# Designing an antibody against a bacterial DUF493 domain-containing protein

Target sequence: MTTQPPDPKLTMVYPCAWVFKVIGADPAALRAAAAEVFGDTPCAISTSNSSRTGRYHCLNLQVAVADEATRQTFHHQLKQHAAVKLVL

Starting antibody Fv, with heavy (HC) and light (LC) chains each numbered sequentially: VH: QVQLVQSGAEMKKPGSSVKVSCKASGGTYIIRAIDWVRQAPGQGLEWMGGIYLNINITKYAEKFQGRLTITADRATNTAYMELSSLRFEDTAIYYCARIRTNPAAEDDNDYWGQGTLVTVSS VL: DIVMTQSPLSLPVTPGEPASISCRSNQSIDDPNGVGFFNWYLQRPGQSPQVLIYFISDRAPGVPDRFSGSGSGTDFTLKISRVEAEDVGVYYCMQIVDYTITFGPGTKVDIK

The two are predicted to dock like this:
């Protein structure tokens, strides 16, 4: 029995660690967004280099995500938070 | 102050099941994640499993897969564990705990229940 | 299977002297493909465990500064600079990787 190989782009193995990069003007507000969105979900937090102008700050949020739906939900919740200018 | 309050001690026979409750009270904390940890007499701490409500995950230690069920009820702010097919070696104190796993969270403490002694004897 | 060890398993101490407890795991918390944490707990006689140190080196609220934690990857150390009588009990290391928690076997600290 032979099957066509799956599209590599569509074959993601969960659970996995995912890094959400959130960018905004206020680093304390970015941490508050992480608290509101992730709650007690395991989350490691680190900072990245600021923008060239120093106007924006980047927070790296490494989260163990259970499935694609959870990853997309977190992405949308972060994107909709008032403190978050951009989610990479 | 938030407290995790557990149900009382249980005396059980081999082959039966036990269900232990863990209610969060004394504050505004609504259960988001609870772990269960047991300690046999004179022994160390053993993680059994945990539940993460906002992402709908329940995780079990391999040793307990198939006989441990962890649930929670947000309406009553209570988590539960049920251990089936009890054996003599399941005699232990069973703890529930909220363990801080997000450094951004404003609540920077763990909460541990007082423990529930489950004795399995003939 | 994740295995954690502690050394020593029993630590008799004289009040006022330093104490040190080592913890080693066969799984690193620094794996970039996972989310890892490392904590220290104290269980005093007849009590539930309480966190002393979370995130390797951050003292929990109310924990005196004579307690310090250090380490990385698979090797971690808890130090007590000057042991006091109230420090007796069993000390557990604990790691979290993603959603899985593992405790060390415990180190019983007692007064000589």
């Amino acid at each position: 029995m032979t099957t066509q190989p799956p599209d590599p782009k569509l074959t993601m193995v969960y659970p996995c660690a995912w890094v959400f990069k959130v960018i905004g003007a206020d680093p304390a507000a970015l941490r508050a967004a992480a608290a509101e969105v992730f709650g007690d979900t395991p989350c490691a937090i680190s900072t990245s280099n600021s923008s060239r102008t120093g106007r924006y700050h980047c927070l790296n949020l490494q989260v163990a995500v259970a499935d694609e739906a959870t990853r997309q939900t977190f992405h949308h919740q972060l994107k909709q938070h008032a403190a978050v200018k951009l989610v990479l | 102050q938030v407290q995790l309050v557990q149900s009382g001690a249980e005396m059980k026979k081999p082959g039966s099941s036990v269900k232990v409750s863990c209610k969060a009270s004394g504050g505004t904390y609504i259960i988001r994640a609870i772990d269960w940890v047991r300690q046999a007499p004179g022994q160390g701490l053993e993680w059994m499993g945990g539940i993460y409500l906002n992402i709908n995950i329940t995780k079990y230690a391999e040793k307990f897969q198939g006989r441990l069920t962890i649930t929670a009820d947000r309406a009553t702010n209570t988590a539960y564990m049920e251990l089936s097919s009890l054996r003599f070696e399941d005699t232990a104190i069973y703890y529930c705990a909220r363990i801080r796993t997000n450094p951004a969270a404003e609540d920077d403490n763990d909460y541990w229940g007082q423990g529930t002694l489950v004795t399995v004897s003939s | 299977d994740i295995v954690m060890t502690q050394s020593p398993l029993s630590l008799p101490v004289t009040p006022g002297e330093p104490a040190s407890i080592s913890c080693r795991s066969n799984q690193s918390i620094d794996d970039p493909n996972g989310v890892g944490f490392f904590n220290w707990y104290l269980q005093r006689p007849g009590q539930s465990p309480q966190v002393l140190i979370y995130f390797i080196s951050d003292r929990a609220p109310g924990v005196p500064d004579r307690f310090s934690g250090s380490g990385s990857g698979t090797d971690f150390t808890l130090k007590i600079s000057r042991v006091e009588a109230e420090d007796v009990g069993v000390y557990y290391c604990m790691q979290i990787v993603d959603y899985t928690i593992t405790f060390g076997p415990g180190t019983k600290v007692d007064i000589k």

All structures and outcomes here are model predictions rather than experimental results.

## Step 1: HC N102W and LC F37V

HC Asn102 hydrogen-bonds to the backbone of target Gly39 and rests against Cys43, while LC Phe37 covers target Pro42 and Cys43. If we introduce both swaps, does predicted binding go down?

Result: Yes, it drops steeply, and the starting design stays. The model finds no convincing bound arrangement. Tryptophan may be too bulky here, but its effect cannot be separated from valine's.

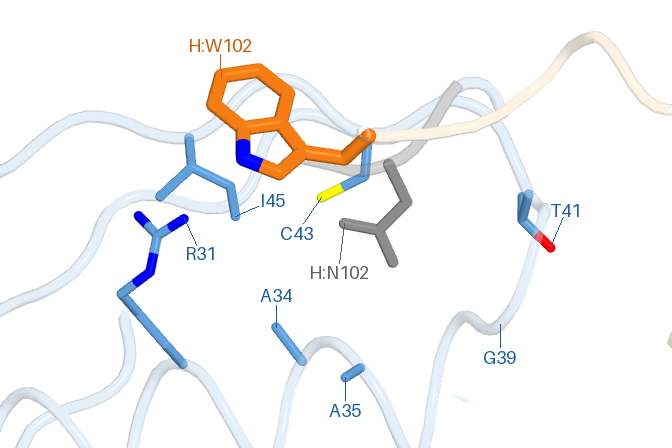
HC N102W overlaid on the earlier pose near target Gly39 and Cys43, with the old side chain gray, the new one orange and target residues blue. Here and below, any dashes link polar atoms that lie close in one sampled model; a bond that most other predictions lack is treated as absent in the text.

## Step 2: HC R32H and HC A33H

HC Arg32 forms a salt bridge with target Asp40, which HC Ala33 only grazes. What do two histidines do to predicted binding?

Result: They weaken it greatly and are discarded. No reliable complex emerges. Histidine is mostly uncharged at neutral pH, and two rings may crowd the aspartate.

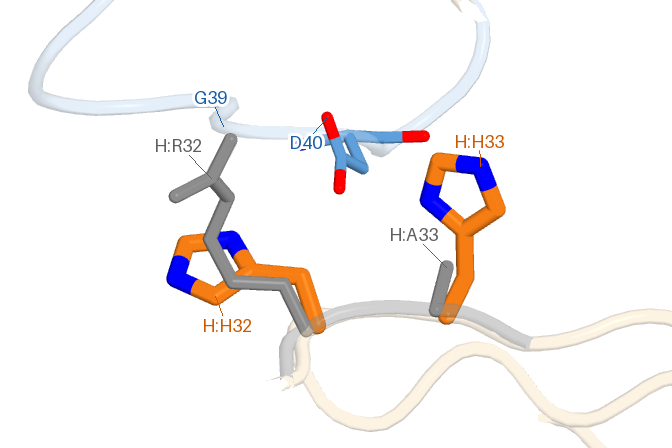
HC R32H and A33H overlaid on the earlier pose beside target Gly39 and Asp40.

## Step 3: HC Y29F and HC I55L

HC Tyr29 hydrogen-bonds to target Asp40, and HC Ile55 lies against the target's helical Thr70 and Phe74. Which way do these swaps shift predicted affinity?

Result: Downward, so the starting design remains. HC Phe29, lacking the hydroxyl, loses steady contact, and HC Leu55 moves to target Thr41. HC Asn54 also loses its hydrogen bonds to target Phe38 and Thr41. Either swap could be responsible.

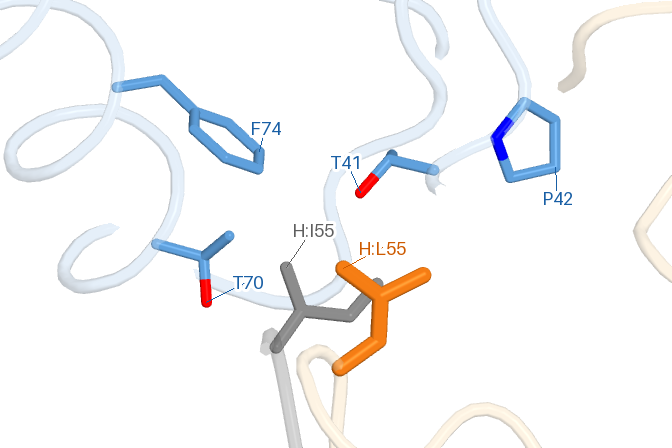
HC I55L with target Thr41, Thr70 and Phe74.

## Step 4: HC P103E and LC F37L

HC Pro103 touches target Ile45, and its backbone hydrogen-bonds to Arg31. LC Phe37 lies over target Pro42 and Cys43. Where does this variant land relative to the best design so far?

Result: Above it in the prediction, and both swaps carry forward. HC Glu103 pairs backbone to backbone with target Cys43 and hydrogen-bonds to the backbone of Ile45. LC Leu37 meets target Ala44, and HC Glu106 now leans on target Arg31, although HC Asn54 loses its hydrogen bonds. Unlike proline, glutamate has a backbone NH to offer the target's strand, which may help, but this step cannot apportion credit.

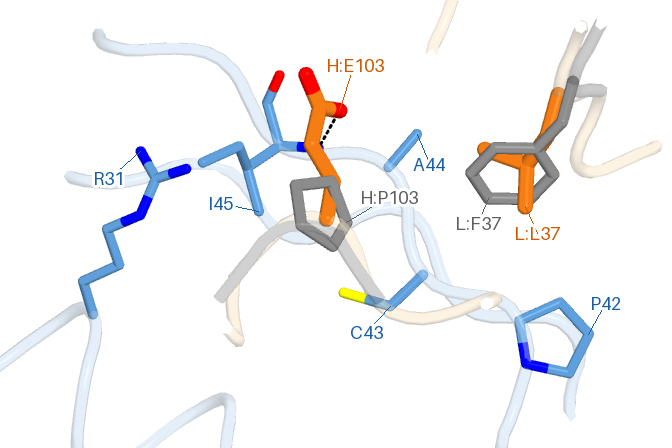
HC P103E and LC F37L with target Arg31, Pro42, Cys43, Ala44 and Ile45.

## Step 5: HC E103V and HC E106W

HC Glu103 binds along target Cys43 and Ile45, while HC Glu106 forms a salt bridge with target Arg31. If we replace both with hydrophobic residues, does predicted binding go down?

Result: Yes, it drops, and neither swap is kept. HC Val103 retains the pairing with target Cys43 but lacks the hydrogen bond to Ile45. HC Trp106 finds no lasting partner. Removing both acidic side chains near an arginine plausibly hurts.

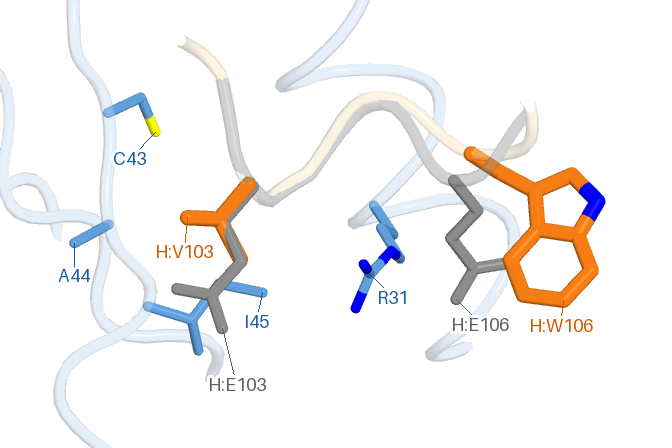
HC E103V and E106W with target Arg31, Cys43, Ala44 and Ile45.

## Step 6: HC E106Q and LC Y99A

HC Glu106 pairs with target Arg31. LC Tyr99 contacts target Pro42 and Ala64, hydrogen-bonding to the latter's backbone. What do these swaps do to predicted binding?

Result: Nothing notable, and the best design so far stands. HC Gln106 still touches target Arg31 without the salt bridge, while LC Ala99 falls out of contact. Both lost interactions may be dispensable, or offset by gains from HC Ile55 against target Thr41 and Phe74 and from LC Pro32 at target Gln62.

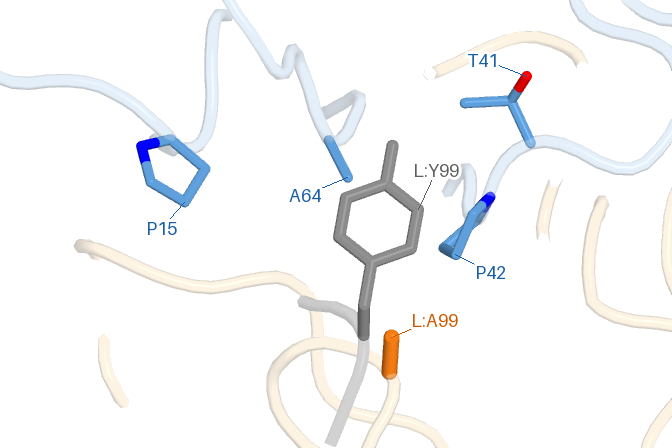
LC Y99A with target Pro15, Pro42 and Ala64.

## Step 7: LC P32L

LC Pro32 only brushes target Ala17 and Gln62. In which direction does leucine shift predicted affinity?

Result: Neither, and proline stays. Leucine just skims target Ala17, suggesting that this side chain is peripheral.

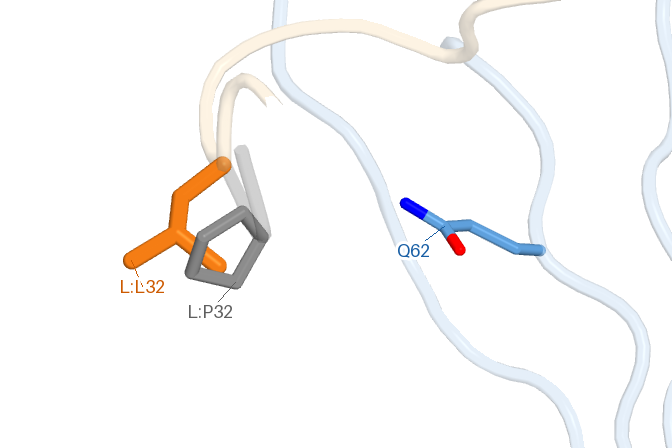
LC P32L near target Gln62.

## Step 8: LC G34T

The backbone of LC Gly34 hydrogen-bonds to target Gln62. Where does the threonine variant land against the best design so far?

Result: Above it in the model, so the swap is kept. The same hydrogen bond persists, and the contacts do not explain the gain. Threonine is less flexible than glycine and might steady this CDR-L1 loop.

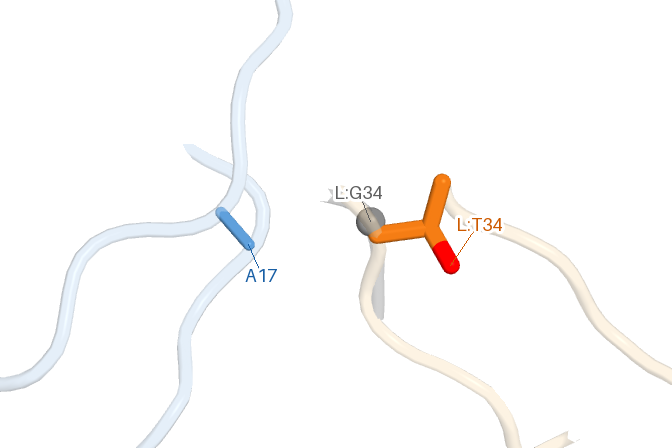
LC G34T near target Ala17.

## Step 9: LC L37I

LC Leu37 rests on Ala44 in a target strand. If we introduce isoleucine, does predicted binding go down?

Result: No, it holds steady, and leucine stays. Isoleucine makes no consistent contact, and neighbouring contacts reshuffle. Touching target Ala44 apparently contributes little.

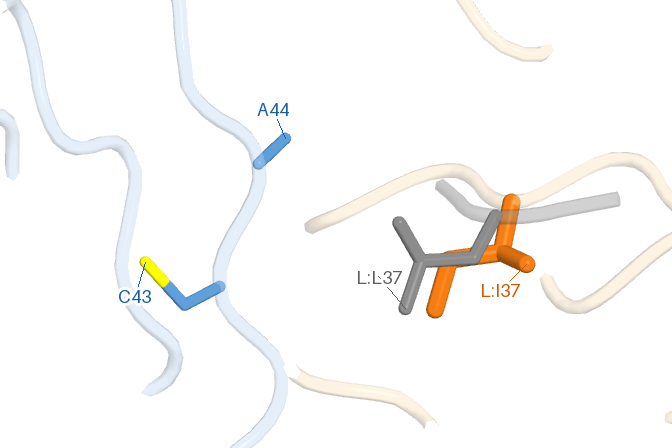
LC L37I with target Cys43 and Ala44.

## Step 10: LC L37F

This swap restores the original ring in place of LC Leu37, which touches target Ala44. What does it do to predicted binding?

Result: Little, so leucine is retained. Phenylalanine spreads across target Pro42, Cys43 and Ala44 without a net benefit. The position seems to accept several sizeable hydrophobic residues, making LC F37L an unlikely source of the gain in step 4.

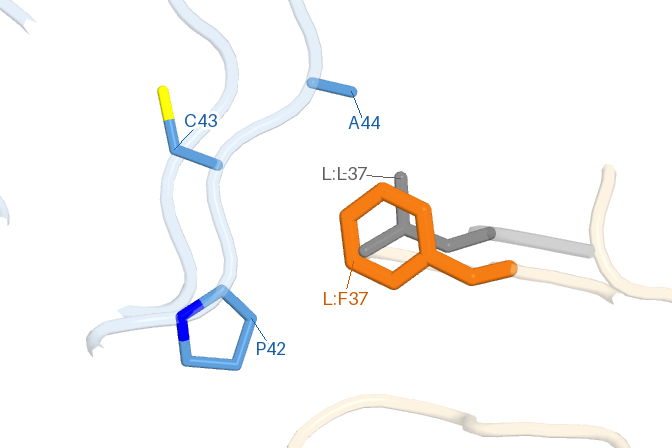
LC L37F with target Pro42, Cys43 and Ala44.

## Step 11: HC E103P

HC Glu103 hydrogen-bonds to the backbone of target Cys43 and Ile45. Which way does returning to proline shift predicted affinity?

Result: Downward, so glutamate stays. Proline touches both residues but bonds to neither, and HC Glu106 loses its salt bridge to target Arg31. This points to HC P103E as the useful swap in step 4, probably through hydrogen bonding along the strand.

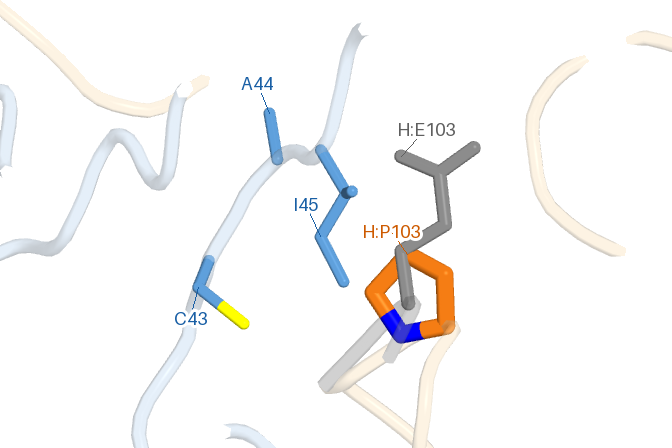
HC E103P with target Cys43, Ala44 and Ile45.

## Step 12: HC A33S

HC Ala33, in CDR-H1, now sits against target Asp40. Where does the serine variant land relative to the best design so far?

Result: Above it in the prediction, and serine carries forward. It keeps the contact and adds a hydrogen bond to target Asp40. A small hydroxyl likely satisfies the carboxylate without crowding it.

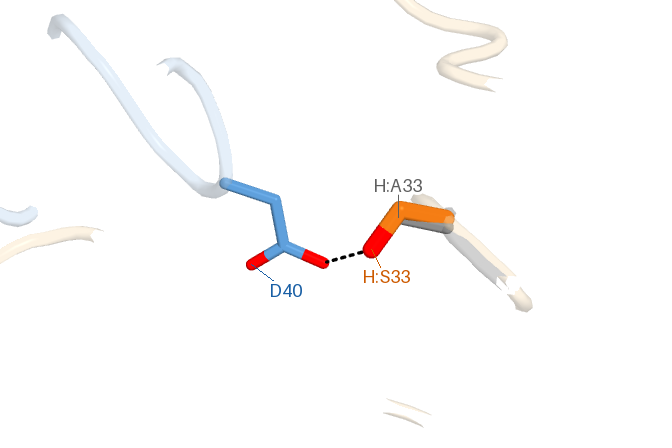
HC A33S beside target Asp40.

## Step 13: LC V35I

LC Val35 nestles among target Ala17, Pro42, Cys43, Gln62, Val63 and Ala64. If we introduce isoleucine, does predicted binding go down?

Result: Yes, it drops, and valine stays. Isoleucine touches the same residues, so the contacts give no explanation. Its extra carbon may overfill a snug site.

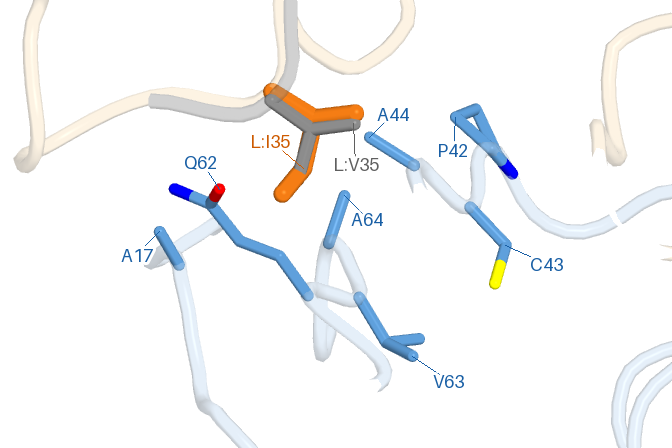
LC V35I among target Ala17, Pro42, Cys43 and Gln62 to Ala64.

## Step 14: HC R98G and HC A104V

HC Arg98 forms a salt bridge with target Asp40, and HC Ala104 lies against Ala34 on a target helix. What do these swaps do to predicted binding?

Result: They weaken it sharply and are dropped. The model cannot settle on a binding mode. Lost charge pairing, a looser CDR-H3 or crowding against the helix could each contribute.

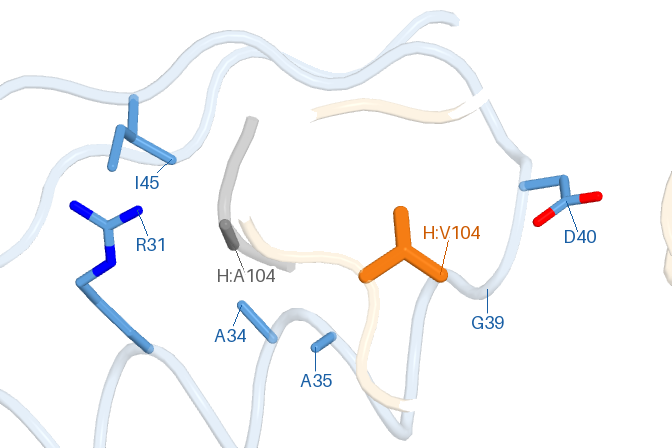
HC A104V overlaid on the earlier pose near target Arg31, Ala34 and Ala35.

## Step 15: HC I55V

HC Ile55 now makes only glancing contact with target Thr41, Thr70 and Phe74. In which direction does valine shift predicted affinity?

Result: Neither, and isoleucine remains. Valine grazes the same residues plus target Ala66, so this loose edge seems to tolerate a slightly smaller side chain.

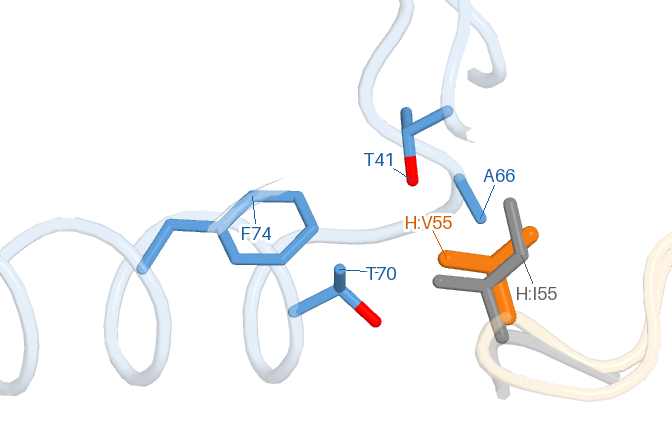
HC I55V with target Thr41, Ala66, Thr70 and Phe74.

## Step 16: HC R32K

HC Arg32 lies against target Asp40 and forms a salt bridge with it. Where does the lysine variant land against the best design so far?

Result: On par in the model, so arginine stays. Lysine keeps the contact but not the salt bridge. A nearby positive charge may suffice while HC Arg98 and Ser33 also engage the aspartate.

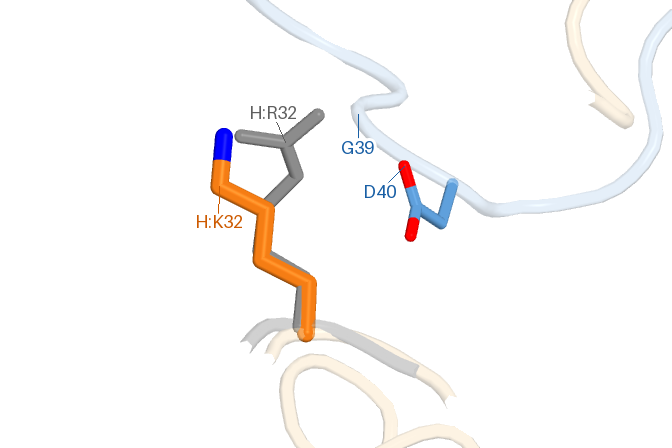
HC R32K beside target Gly39 and Asp40.

## Step 17: HC N102R

HC Asn102 hydrogen-bonds to the backbone of target Gly39 and touches Cys43. If we introduce arginine, does predicted binding go down?

Result: Yes, it drops steeply, and asparagine stays. Arginine keeps the bond to target Gly39 and gains a salt bridge with Asp40. However, HC Glu103 loses its backbone bonds to target Arg31 and Cys43, and HC Ala104 leaves target Ala34. The long side chain probably displaces CDR-H3, as tryptophan may have in step 1.

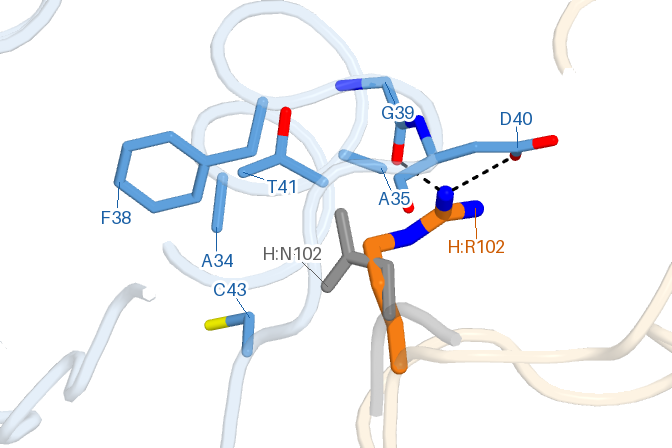
HC N102R with target Ala34, Ala35, Gly39, Asp40 and Cys43.

## The overall best design

The design from step 12 carries HC A33S, HC P103E, LC G34T and LC F37L. It is predicted to bind far better than the start, with a confidently modelled interface.

Final sequence: VH: QVQLVQSGAEMKKPGSSVKVSCKASGGTYIIRSIDWVRQAPGQGLEWMGGIYLNINITKYAEKFQGRLTITADRATNTAYMELSSLRFEDTAIYYCARIRTNEAAEDDNDYWGQGTLVTVSS VL: DIVMTQSPLSLPVTPGEPASISCRSNQSIDDPNTVGLFNWYLQRPGQSPQVLIYFISDRAPGVPDRFSGSGSGTDFTLKISRVEAEDVGVYYCMQIVDYTITFGPGTKVDIK

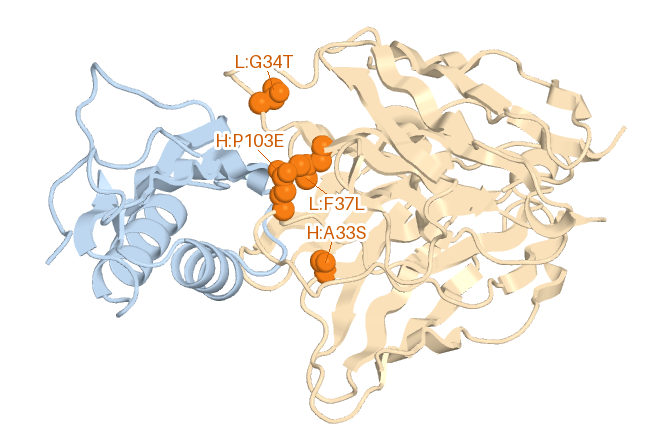
The final complex, with the target pale blue, the antibody pale orange and side chains that differ from the start as orange spheres.

## What this target wants from a binder

The predictions favor surrounding target Asp40 with positive charge and a small hydrogen-bond donor: arginine or lysine at HC 32, serine at HC 33 and arginine at HC 98, though the last was never changed alone.

Along target Gly39 to Ile45, they favor a closely fitting CDR-H3, with HC Thr101 and Glu103 bonding to the target's backbone and a compact, polar asparagine at HC 102. HC Ala104 and Glu106 meet the helix at target Ala34 and Arg31, although that salt bridge appears optional.

On the light chain, the model prefers valine at LC 35, between target Pro42 and Gln62 to Ala64, and threonine over glycine at LC 34. LC 37 accepts leucine, isoleucine or phenylalanine, and LC 32 and HC 55 allow some variation.

The predictions argue against bulk at HC 102, proline at HC 103 and enlarging LC Val35. Paired histidines at HC 32 and 33 also fare poorly, as does replacing both CDR-H3 glutamates with hydrophobic residues. Above all, they disfavor gaining a salt bridge at the expense of the loop's backbone fit.